# One mutation at a time against a LysR family transcriptional regulator

The target was a LysR family transcriptional regulator from Gammaproteobacteria, and the chain shown may be one domain of it.

Target sequence: MDIDALRSFLAFVETGSFTRAAKQINRTQSAFSAQMLKLEDELHVSLFEKEGRNLVLSEAGMSLRAHEEQLVSLHNQAVKQVKLYENKRHLRLGSPEDYND

Starting binder, a 76-residue minibinder: PSPAAERGEPIMRLRAVAPNGRPVGPFRMSEGMAEVVAEIFRDAGYTVEVEPVDDDPEDRAARNARAIALLEELAQ

The predicted pose of the binder on its target:
């Protein structure tokens, strides 16, 4: 499963349209559609369905959205933990090396 | 449960013929994807038929590799 395809999927979640999602990530609609069909094939599920004239997420698409949001949250938590570690290293500059005024 | 899932995710058979007369497919995909892909293919000069099929989700795996490749070619 390609991270670029998951990123493209999130663009549809944000915009509600293959045309707008493709534009958001600088892809043609054809390239975007190829990525989405490939993602459906790899997962063996339908991610999109029609609701009237609109294209919406299926139940499986909603599940994928939830998992992607969790992955983003975990990534942000990891970045925050690294930044907290860097801040602790700066606070350590008050250690014995600083006391020789 | 199952009845709502069957109603909410119809599988479509997409049949296409290239401008040179060569048939491609059949492909199977969700109704939403089929509508998008059919529009792209028709704009590229393909003759496209889309019709609902009895659900067999295992039949769609790997069947779309050629549709994916064609969409990628059309994106160039």
């Amino acid at each position: 499963m390609d991270i670029d395809a998951l990123r493209s999927f999130l663009a549809f979640v944000e915009t509600g349209s293959f045309t707008r999602a493709a534009k958001q990530i600088n892809r043609t609609q054809s390239a975007f559609s190829a990525q989405m069909l490939k993602l459906e094939d790899e997962l063996h599920v339908s991610l999109f369905e029609k609701e009237g004239r609109n294209l919406v997420l299926s139940e499986a698409g909603m599940s994928l959205r939830a998992h992607e949001e969790q992955l983003v949250s975990l990534h942000n938590q990891a970045v925050k933990q690294v930044k907290l570690y860097e801040n602790k290293r700066h606070l350590r500059l008050g250690s014995p090396e600083d006391y020789n005024d | 449960p199952s009845p709502a899932a069957e109603r909410g995710e119809p599988i479509m058979r997409l049949r296409a013929v290239a401008p040179n007369g060569r048939p491609v497919g059949p492909f199977r995909m969700s109704e939403g994807m089929a509508e998008v892909v059919a529009e792209i293919f028709r704009d590229a000069g393909y003759t496209v038929e889309v019709e609902p099929v009895d659900d067999d989700p295992e039949d769609r795996a790997a069947r779309n590799a050629r549709a994916i490749a064609l969409l990628e070619e059309l994106a160039q």

Every structure and every binding effect described here was computed by a model; none of it was measured, so please don't take it as experimental evidence.

## A62→H/I68→Q

The first candidate carried two mutations on the binder's third helix, A62→H/I68→Q. With the starting design as the point of comparison, the predicted binding outcome was a loss, and a large one.

Before the change, the binder's I68 lay against L37 and K38 of the target, while the small A62 only grazed the target's D41. Afterwards the model could not settle on a reliable placement for the binder, so there were no new contacts to read. One plausible reason is that glutamine, being polar, was a poor replacement for a greasy isoleucine beside L37. But the two mutations came together, so neither can be blamed alone. The starting design remained the running best.

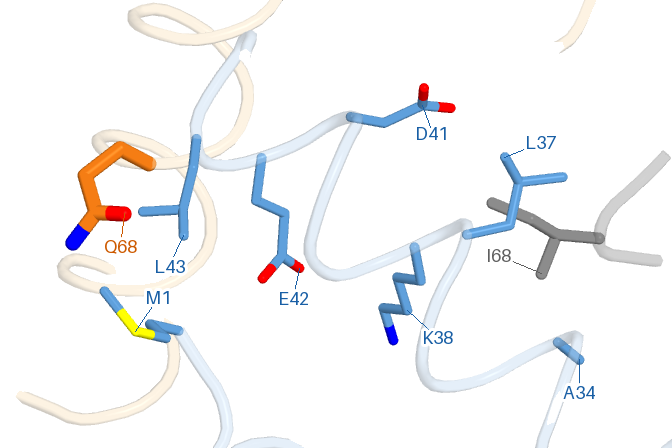
Close-up of I68→Q, laid onto the earlier design's pose, with the old side chain in gray, the new one in orange and target residues including A34, L37, K38 and D41 in blue. Throughout, dashed lines are the polar contacts of just the one model drawn; only those that persist from model to model count as bonds in the text.

## P10→K

Next came P10→K, in a loop near the start of the binder. For the binder in complex with the target, this was predicted to be an affinity-enhancing change, by a plain margin.

The contacts don't tell us why. P10 had no steady contact with the target, and neither did K10. The mutation swapped a rigid, uncharged residue for a flexible, positively charged one, but nothing in the modelled interface ties either property to the gain. The candidate became the running best, and K10 was carried forward.

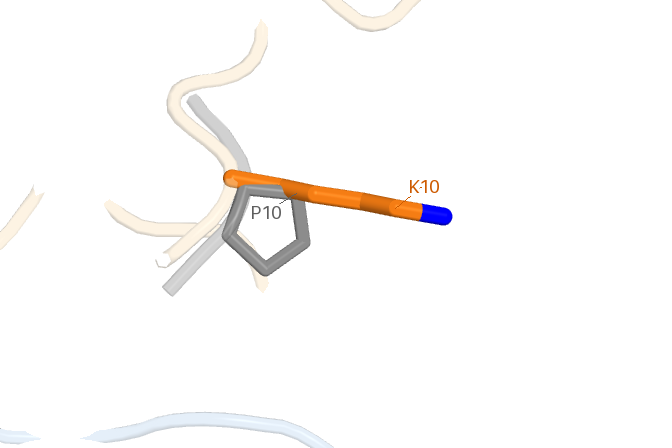
Close-up of P10→K, with no target residue close enough to be drawn.

## E31→Q

The third candidate tried E31→Q, on the binder's second helix. Verdict from the model: loss, and a large one.

E31 had rested against K50 of the target. Q31 sat in the same neighborhood but scarcely met that lysine. Glutamine is close to glutamate in size but has no negative charge, so the likeliest explanation is that the binder gave up an attraction to a positively charged partner. The running best kept E31.

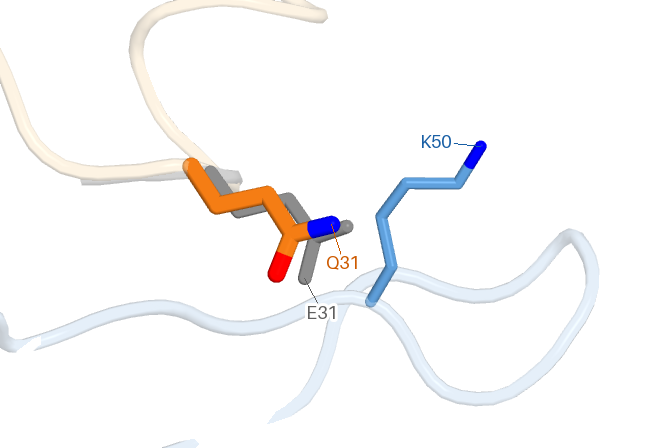
Close-up of E31→Q, with K50 of the target drawn.

## A61→L

Then A61→L, on the third helix. With this mutation on board, the binder's affinity for the target was predicted to rise, again by a plain margin.

A61 had touched D41 of the target. The larger L61 reached H44 and V45 instead. There was a price: the binder's R60 lost its hydrogen bond to the target's S46. Even so, the candidate came out ahead, perhaps because leucine offered more greasy surface to V45 than alanine could. L61 joined K10 in the new running best.

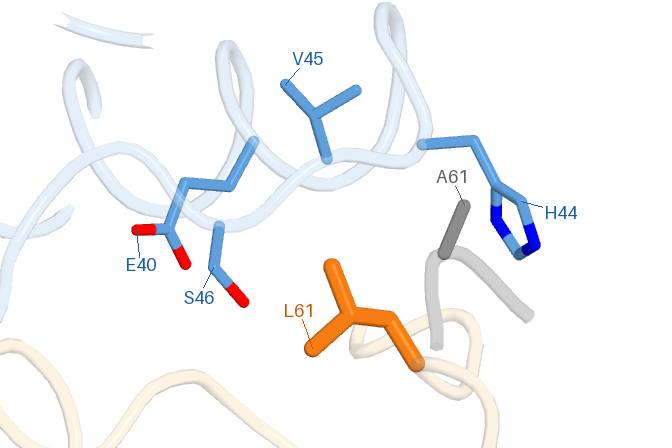
Close-up of A61→L, with the old binder laid onto the new pose and the target's E40, H44, V45 and S46 drawn.

## A67→Y

Still on the third helix, the following candidate carried A67→Y. Against the running best, the predicted binding outcome was a loss, and a large one.

A67 had made only slight contact with L37 of the target. Y67 lay against L43 and V45, which might look like an improvement on paper, but the whole binder was now modelled in a different pose. A reasonable inference is that the bulky tyrosine did not fit where alanine had been, and the original arrangement gave way. The running best kept A67.

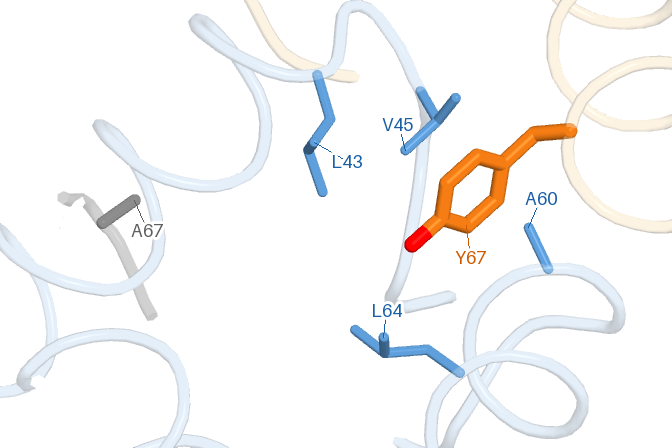
Close-up of A67→Y, with the old binder laid onto the new pose and the target's L43, V45, A60 and L64 drawn.

## E31→D/R63→Q

Position 31 returned here, paired with a change on the third helix: E31→D/R63→Q. For the binder in complex with the target, the pair was predicted to be an affinity-enhancing change, by a plain margin.

E31 had rested on K50 alone. D31 met both E49 and K50 of the target, and its side chain hydrogen-bonded to the backbone of K50. R63 had been only lightly in contact with D41, and Q63 had no steady contact at all.

Elsewhere, the binder's R7 gained a hydrogen bond to the backbone of H44, and R60 formed salt bridges with E40 and D41. Against that, L61 left V45, N64 lost a backbone hydrogen bond to D41, and L71 moved off S33. Aspartate kept the negative charge beside K50, which may have helped, but the pair cannot be split into separate contributions. Both mutations entered the running best.

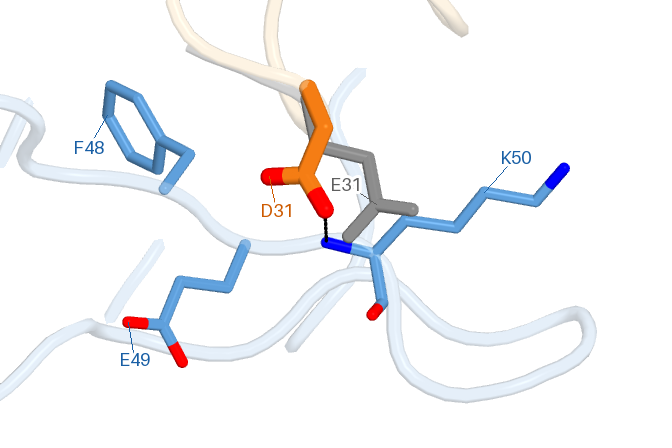
Close-up of E31→D, with F48, E49 and K50 of the target drawn.

## D31→Q

The next candidate put glutamine at position 31 again, this time from the new starting point: D31→Q. Verdict from the model: loss, plain rather than large.

Q31 still lay against K50, but it no longer touched E49, and the hydrogen bond to the backbone of K50 was gone. The binder's S30 also lost its hydrogen bond to the backbone of F48, and R60 lost its salt bridge with D41. As with E31→Q, the mutation removed a negative charge near the target's lysine, and that remains the simplest inference. The running best kept D31.

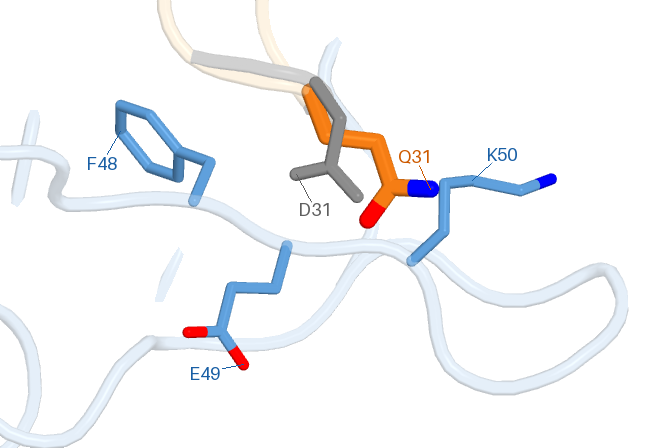
Close-up of D31→Q, with F48, E49 and K50 of the target drawn.

## I40→R

I40→R came next, toward the far end of the second helix. With this mutation, the binder's affinity for the target was predicted to hold steady.

I40 had rested on Q29 and S30 of the target. R40 kept both contacts and added a hydrogen bond to Q29. L71 also picked up S33. On the other side of the ledger, R60 lost its salt bridges with E40 and D41, and L71 lost its backbone hydrogen bond to S30. The gains and losses may simply have offset each other. With no clear advantage, the candidate was set aside and I40 stayed.

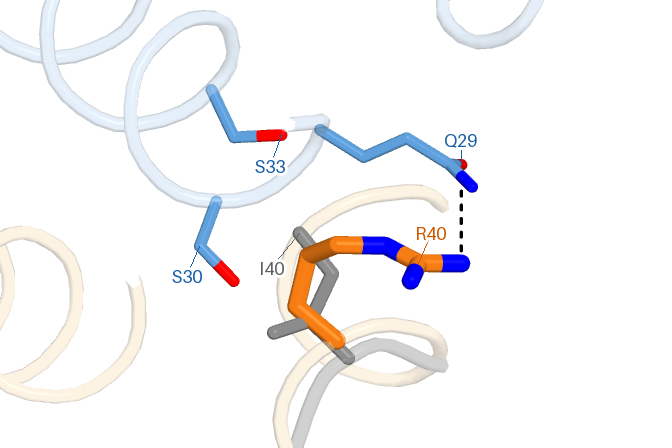
Close-up of I40→R, with the target's Q29, S30 and S33 drawn.

## E35→Y

Back toward K50, the next candidate carried E35→Y, also on the second helix. Against the running best, the predicted binding outcome was a wash.

E35 had lain against the target's K50 and formed a salt bridge with it. Y35 gave up the salt bridge but still covered K50, and its side chain made a hydrogen bond to the backbone of R53. One polar interaction seems to have stood in for another, with the aromatic ring resting on the lysine. The running best was unchanged, with E35 in place.

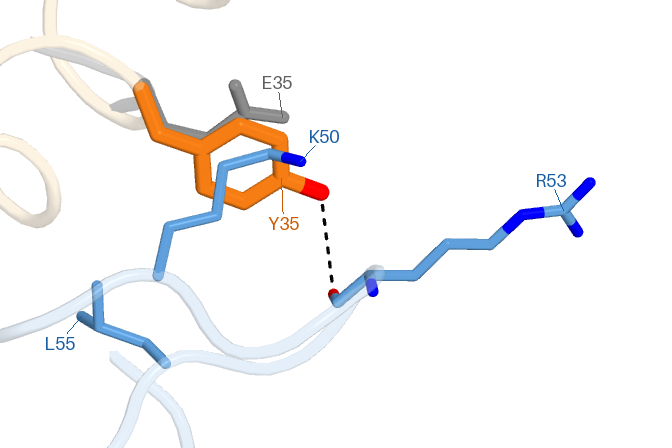
Close-up of E35→Y, with K50, R53 and L55 of the target drawn.

## E72→D/L74→G

This candidate changed two residues near the end of the third helix: E72→D/L74→G. For the binder in complex with the target, the pair was predicted to be an affinity-reducing change, and a large one.

Neither original residue did much at the interface. E72 brushed A34 of the target, and L74 brushed S30. After the change, the model gave no placement worth trusting. Glycine tends to loosen helices, so the helix itself may have suffered, but that is an inference, and the pair doesn't show which mutation mattered. Both original residues stayed.

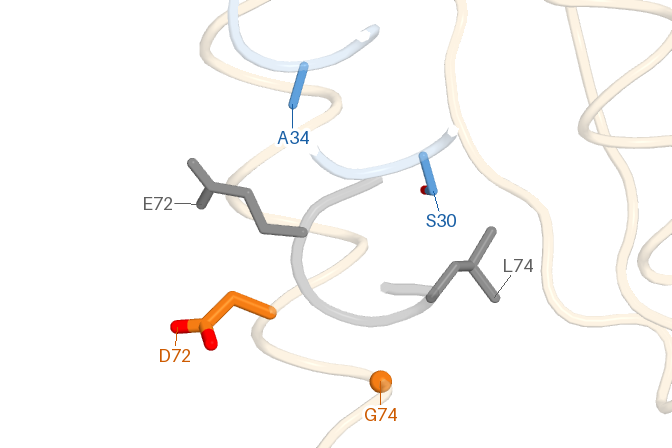
Close-up of E72→D/L74→G, laid onto the earlier design's pose, with S30 and A34 of the target drawn.

## I11→E

I11→E followed, on the binder's first strand. Verdict from the model: loss, of plain size.

At the position itself, little moved: I11 had only a light contact with S46 of the target, and so did E11. The differences were elsewhere. R7 lost its hydrogen bond to the backbone of H44, E9 lost its side-chain hydrogen bond to S46, and R60 lost its salt bridge with E40, while L71 gained contact with S33. Trading a greasy residue for a charged one may have disturbed the surroundings, though the local contacts can't confirm it. I11 stayed.

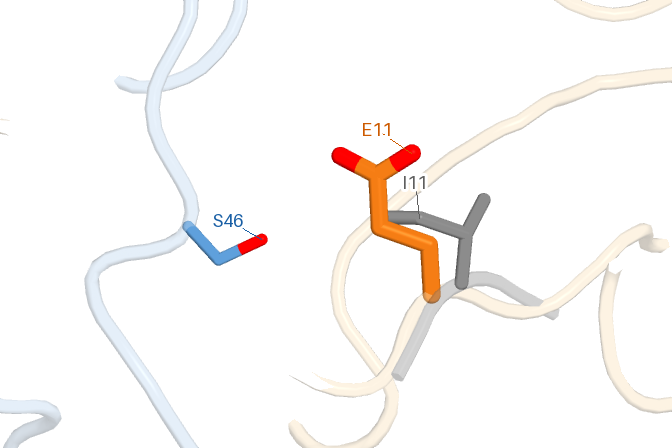
Close-up of I11→E, with S46 of the target drawn.

## V36→Y

On the second helix again, the next candidate carried V36→Y. With it, the binder's affinity for the target was predicted to fall, and by a large margin.

V36 had rested on F18 of the target. Y36 kept F18 and added S33, and L71 gained S33 too. Yet R7 lost its bond to the backbone of H44, G32 lost its backbone-to-backbone hydrogen bond with F48, and R60 lost its salt bridge with E40. Tyrosine is much larger than valine, so crowding is a fair guess: more local contact, at the expense of the wider fit. V36 stayed.

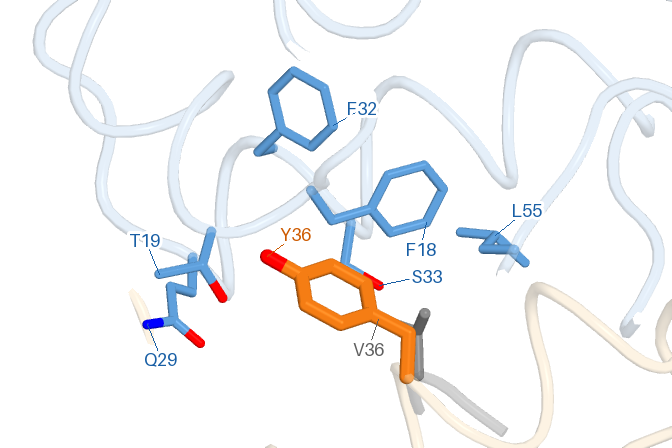
Close-up of V36→Y, with target residues including F18, Q29, S33 and L55 drawn.

## D31→S/A75→L

Position 31 came up once more, now with a partner at the end of the third helix: D31→S/A75→L. Against the running best, the predicted binding outcome was a loss, of plain size.

S31 kept the hydrogen bond to the backbone of K50 but no longer lay against E49 or K50. A75 had nestled on S30 and A31 of the target, whereas L75 made only a slight contact with S30. R7 lost its bond to H44, and E9 lost its hydrogen bonds to S46. Loss of the negative charge at 31 may have contributed, but the two mutations can't be separated. D31 and A75 stayed.

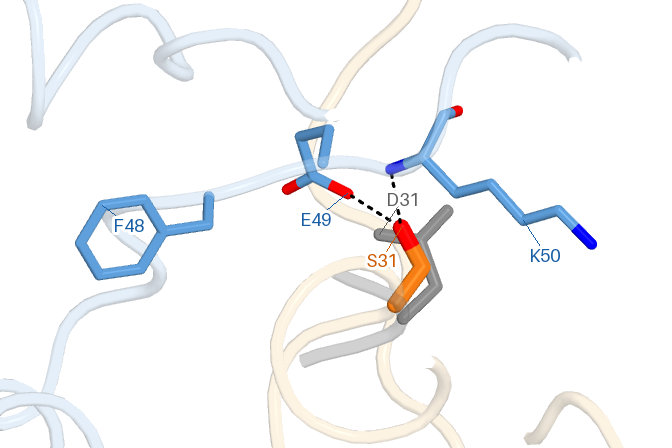
Close-up of D31→S, with F48, E49 and K50 of the target drawn.

## N64→M

The next candidate carried N64→M, in the middle of the third helix. For the binder in complex with the target, this was predicted to be an affinity-reducing change, and a large one.

N64 had rested on L37 and D41 of the target and hydrogen-bonded to D41. M64 kept both contacts but lost the hydrogen bond, as its side chain is poorly suited to making one. That is the likeliest local reason. Further away, R7 and S30 lost hydrogen bonds to the target's backbone, and D31 left E49. New contacts, from L71 to S33 and from E72 to K38, did not make up the difference. N64 stayed.

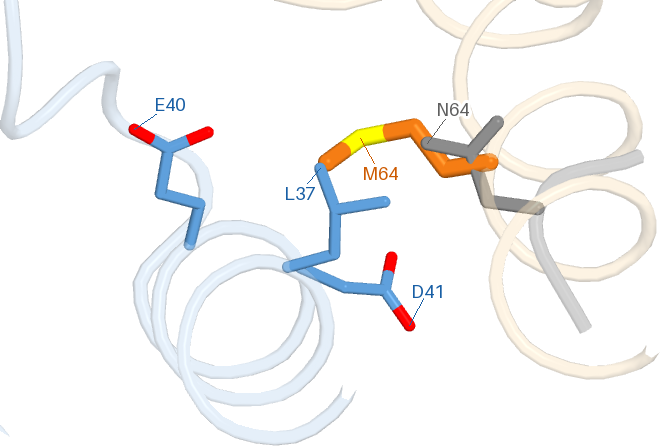
Close-up of N64→M, with L37, E40 and D41 of the target drawn.

## L71→E

L71→E was next, further along the same helix. Verdict from the model: loss, and a large one.

L71 had lain against A34 of the target, with its backbone hydrogen-bonded to S30. With E71 in place, no dependable pose emerged, so its contacts can't be described. A charged side chain replacing a greasy one beside alanine is the probable trouble. L71 stayed.

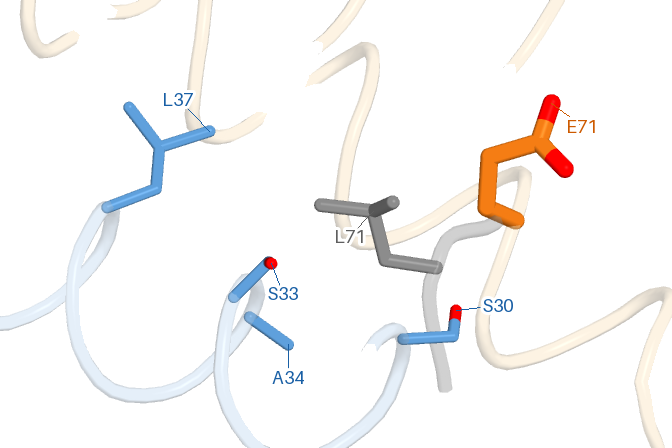
Close-up of L71→E, laid onto the earlier design's pose, with S30, S33, A34 and L37 of the target drawn.

## M33→F

This candidate carried M33→F, on the second helix. With it, the binder's affinity for the target was predicted to fall, by a large margin.

M33 had touched F18, S33, M36, L37, E40 and F48 of the target, and F33 touched the very same six. Nearby, M29 lost L37, S30 lost S46, and R7 lost its bond to H44, while L71 and E72 gained contacts. The unchanged list at position 33 doesn't explain so large a drop. Perhaps the stiffer aromatic ring fitted less well than flexible methionine. M33 stayed.

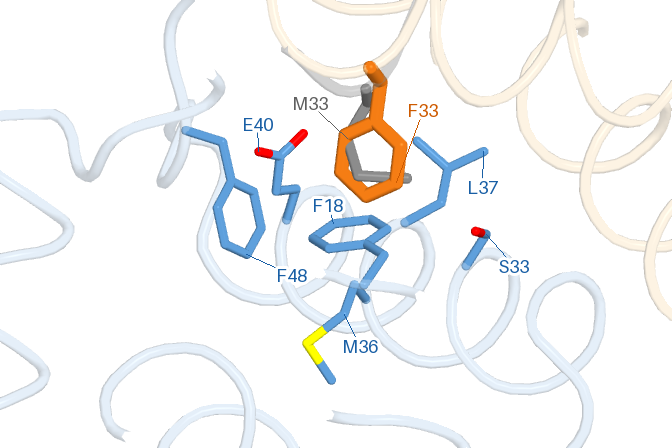
Close-up of M33→F, with F18, S33, M36, L37, E40 and F48 of the target drawn.

## The overall best

That was the last candidate. The overall best was the one that introduced E31→D/R63→Q, on top of P10→K and A61→L. It was predicted to be far better than the starting design, and its modelled interface was a confident one.

Final binder sequence: PSPAAERGEKIMRLRAVAPNGRPVGPFRMSDGMAEVVAEIFRDAGYTVEVEPVDDDPEDRLAQNARAIALLEELAQ

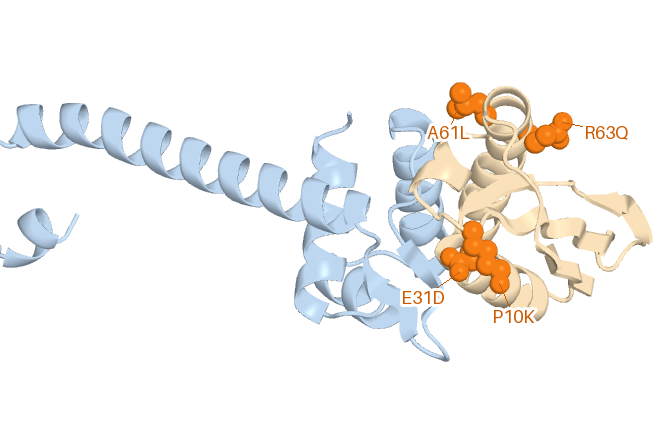
The whole final complex, with the target in pale blue, the binder in pale orange and the side chains that differ from the start shown as orange spheres.

## What this target wants from a binder

The predictions favored a greasy core with polar contacts around it. On the binder's second helix, M33 and V36 covered the target's F18, with M33 also reaching M36, L37 and F48. Larger aromatic residues were predicted to do much worse at both positions, even though they kept those contacts. On the third helix, L71 suited the patch by A34, and glutamate did not. I68 probably belongs to the same greasy group, although its glutamine variant was tested only alongside A62→H.

Near the target's K50, an acidic residue at position 31 looked best. Glutamine lost ground from both glutamate and aspartate, and serine lost too, though in company with A75→L. Aspartate's advantage over glutamate is less certain, because it arrived with R63→Q. Position 35 was more forgiving: glutamate and tyrosine were predicted to be equivalent. So was position 40, where isoleucine and arginine came out level beside Q29 and S30.

Near the target's D41, the predictions favored N64, which can hydrogen-bond, over a methionine that cannot. Leucine was preferred to alanine at 61, but tyrosine at 67 went with a changed pose. At the edges, lysine was favored at 10 for reasons the contacts don't reveal, and isoleucine was favored over glutamate at 11.

What to avoid, then, on these predictions: charge in the greasy patch, oversized rings at 33, 36 and 67, and loss of the acid facing K50. Treat changes at 72 and 74 with caution as well, since that pair was predicted to fail badly without showing which half was responsible. And don't judge a mutation by its own contacts alone; several candidates kept or even added local contacts and were still predicted to bind less well.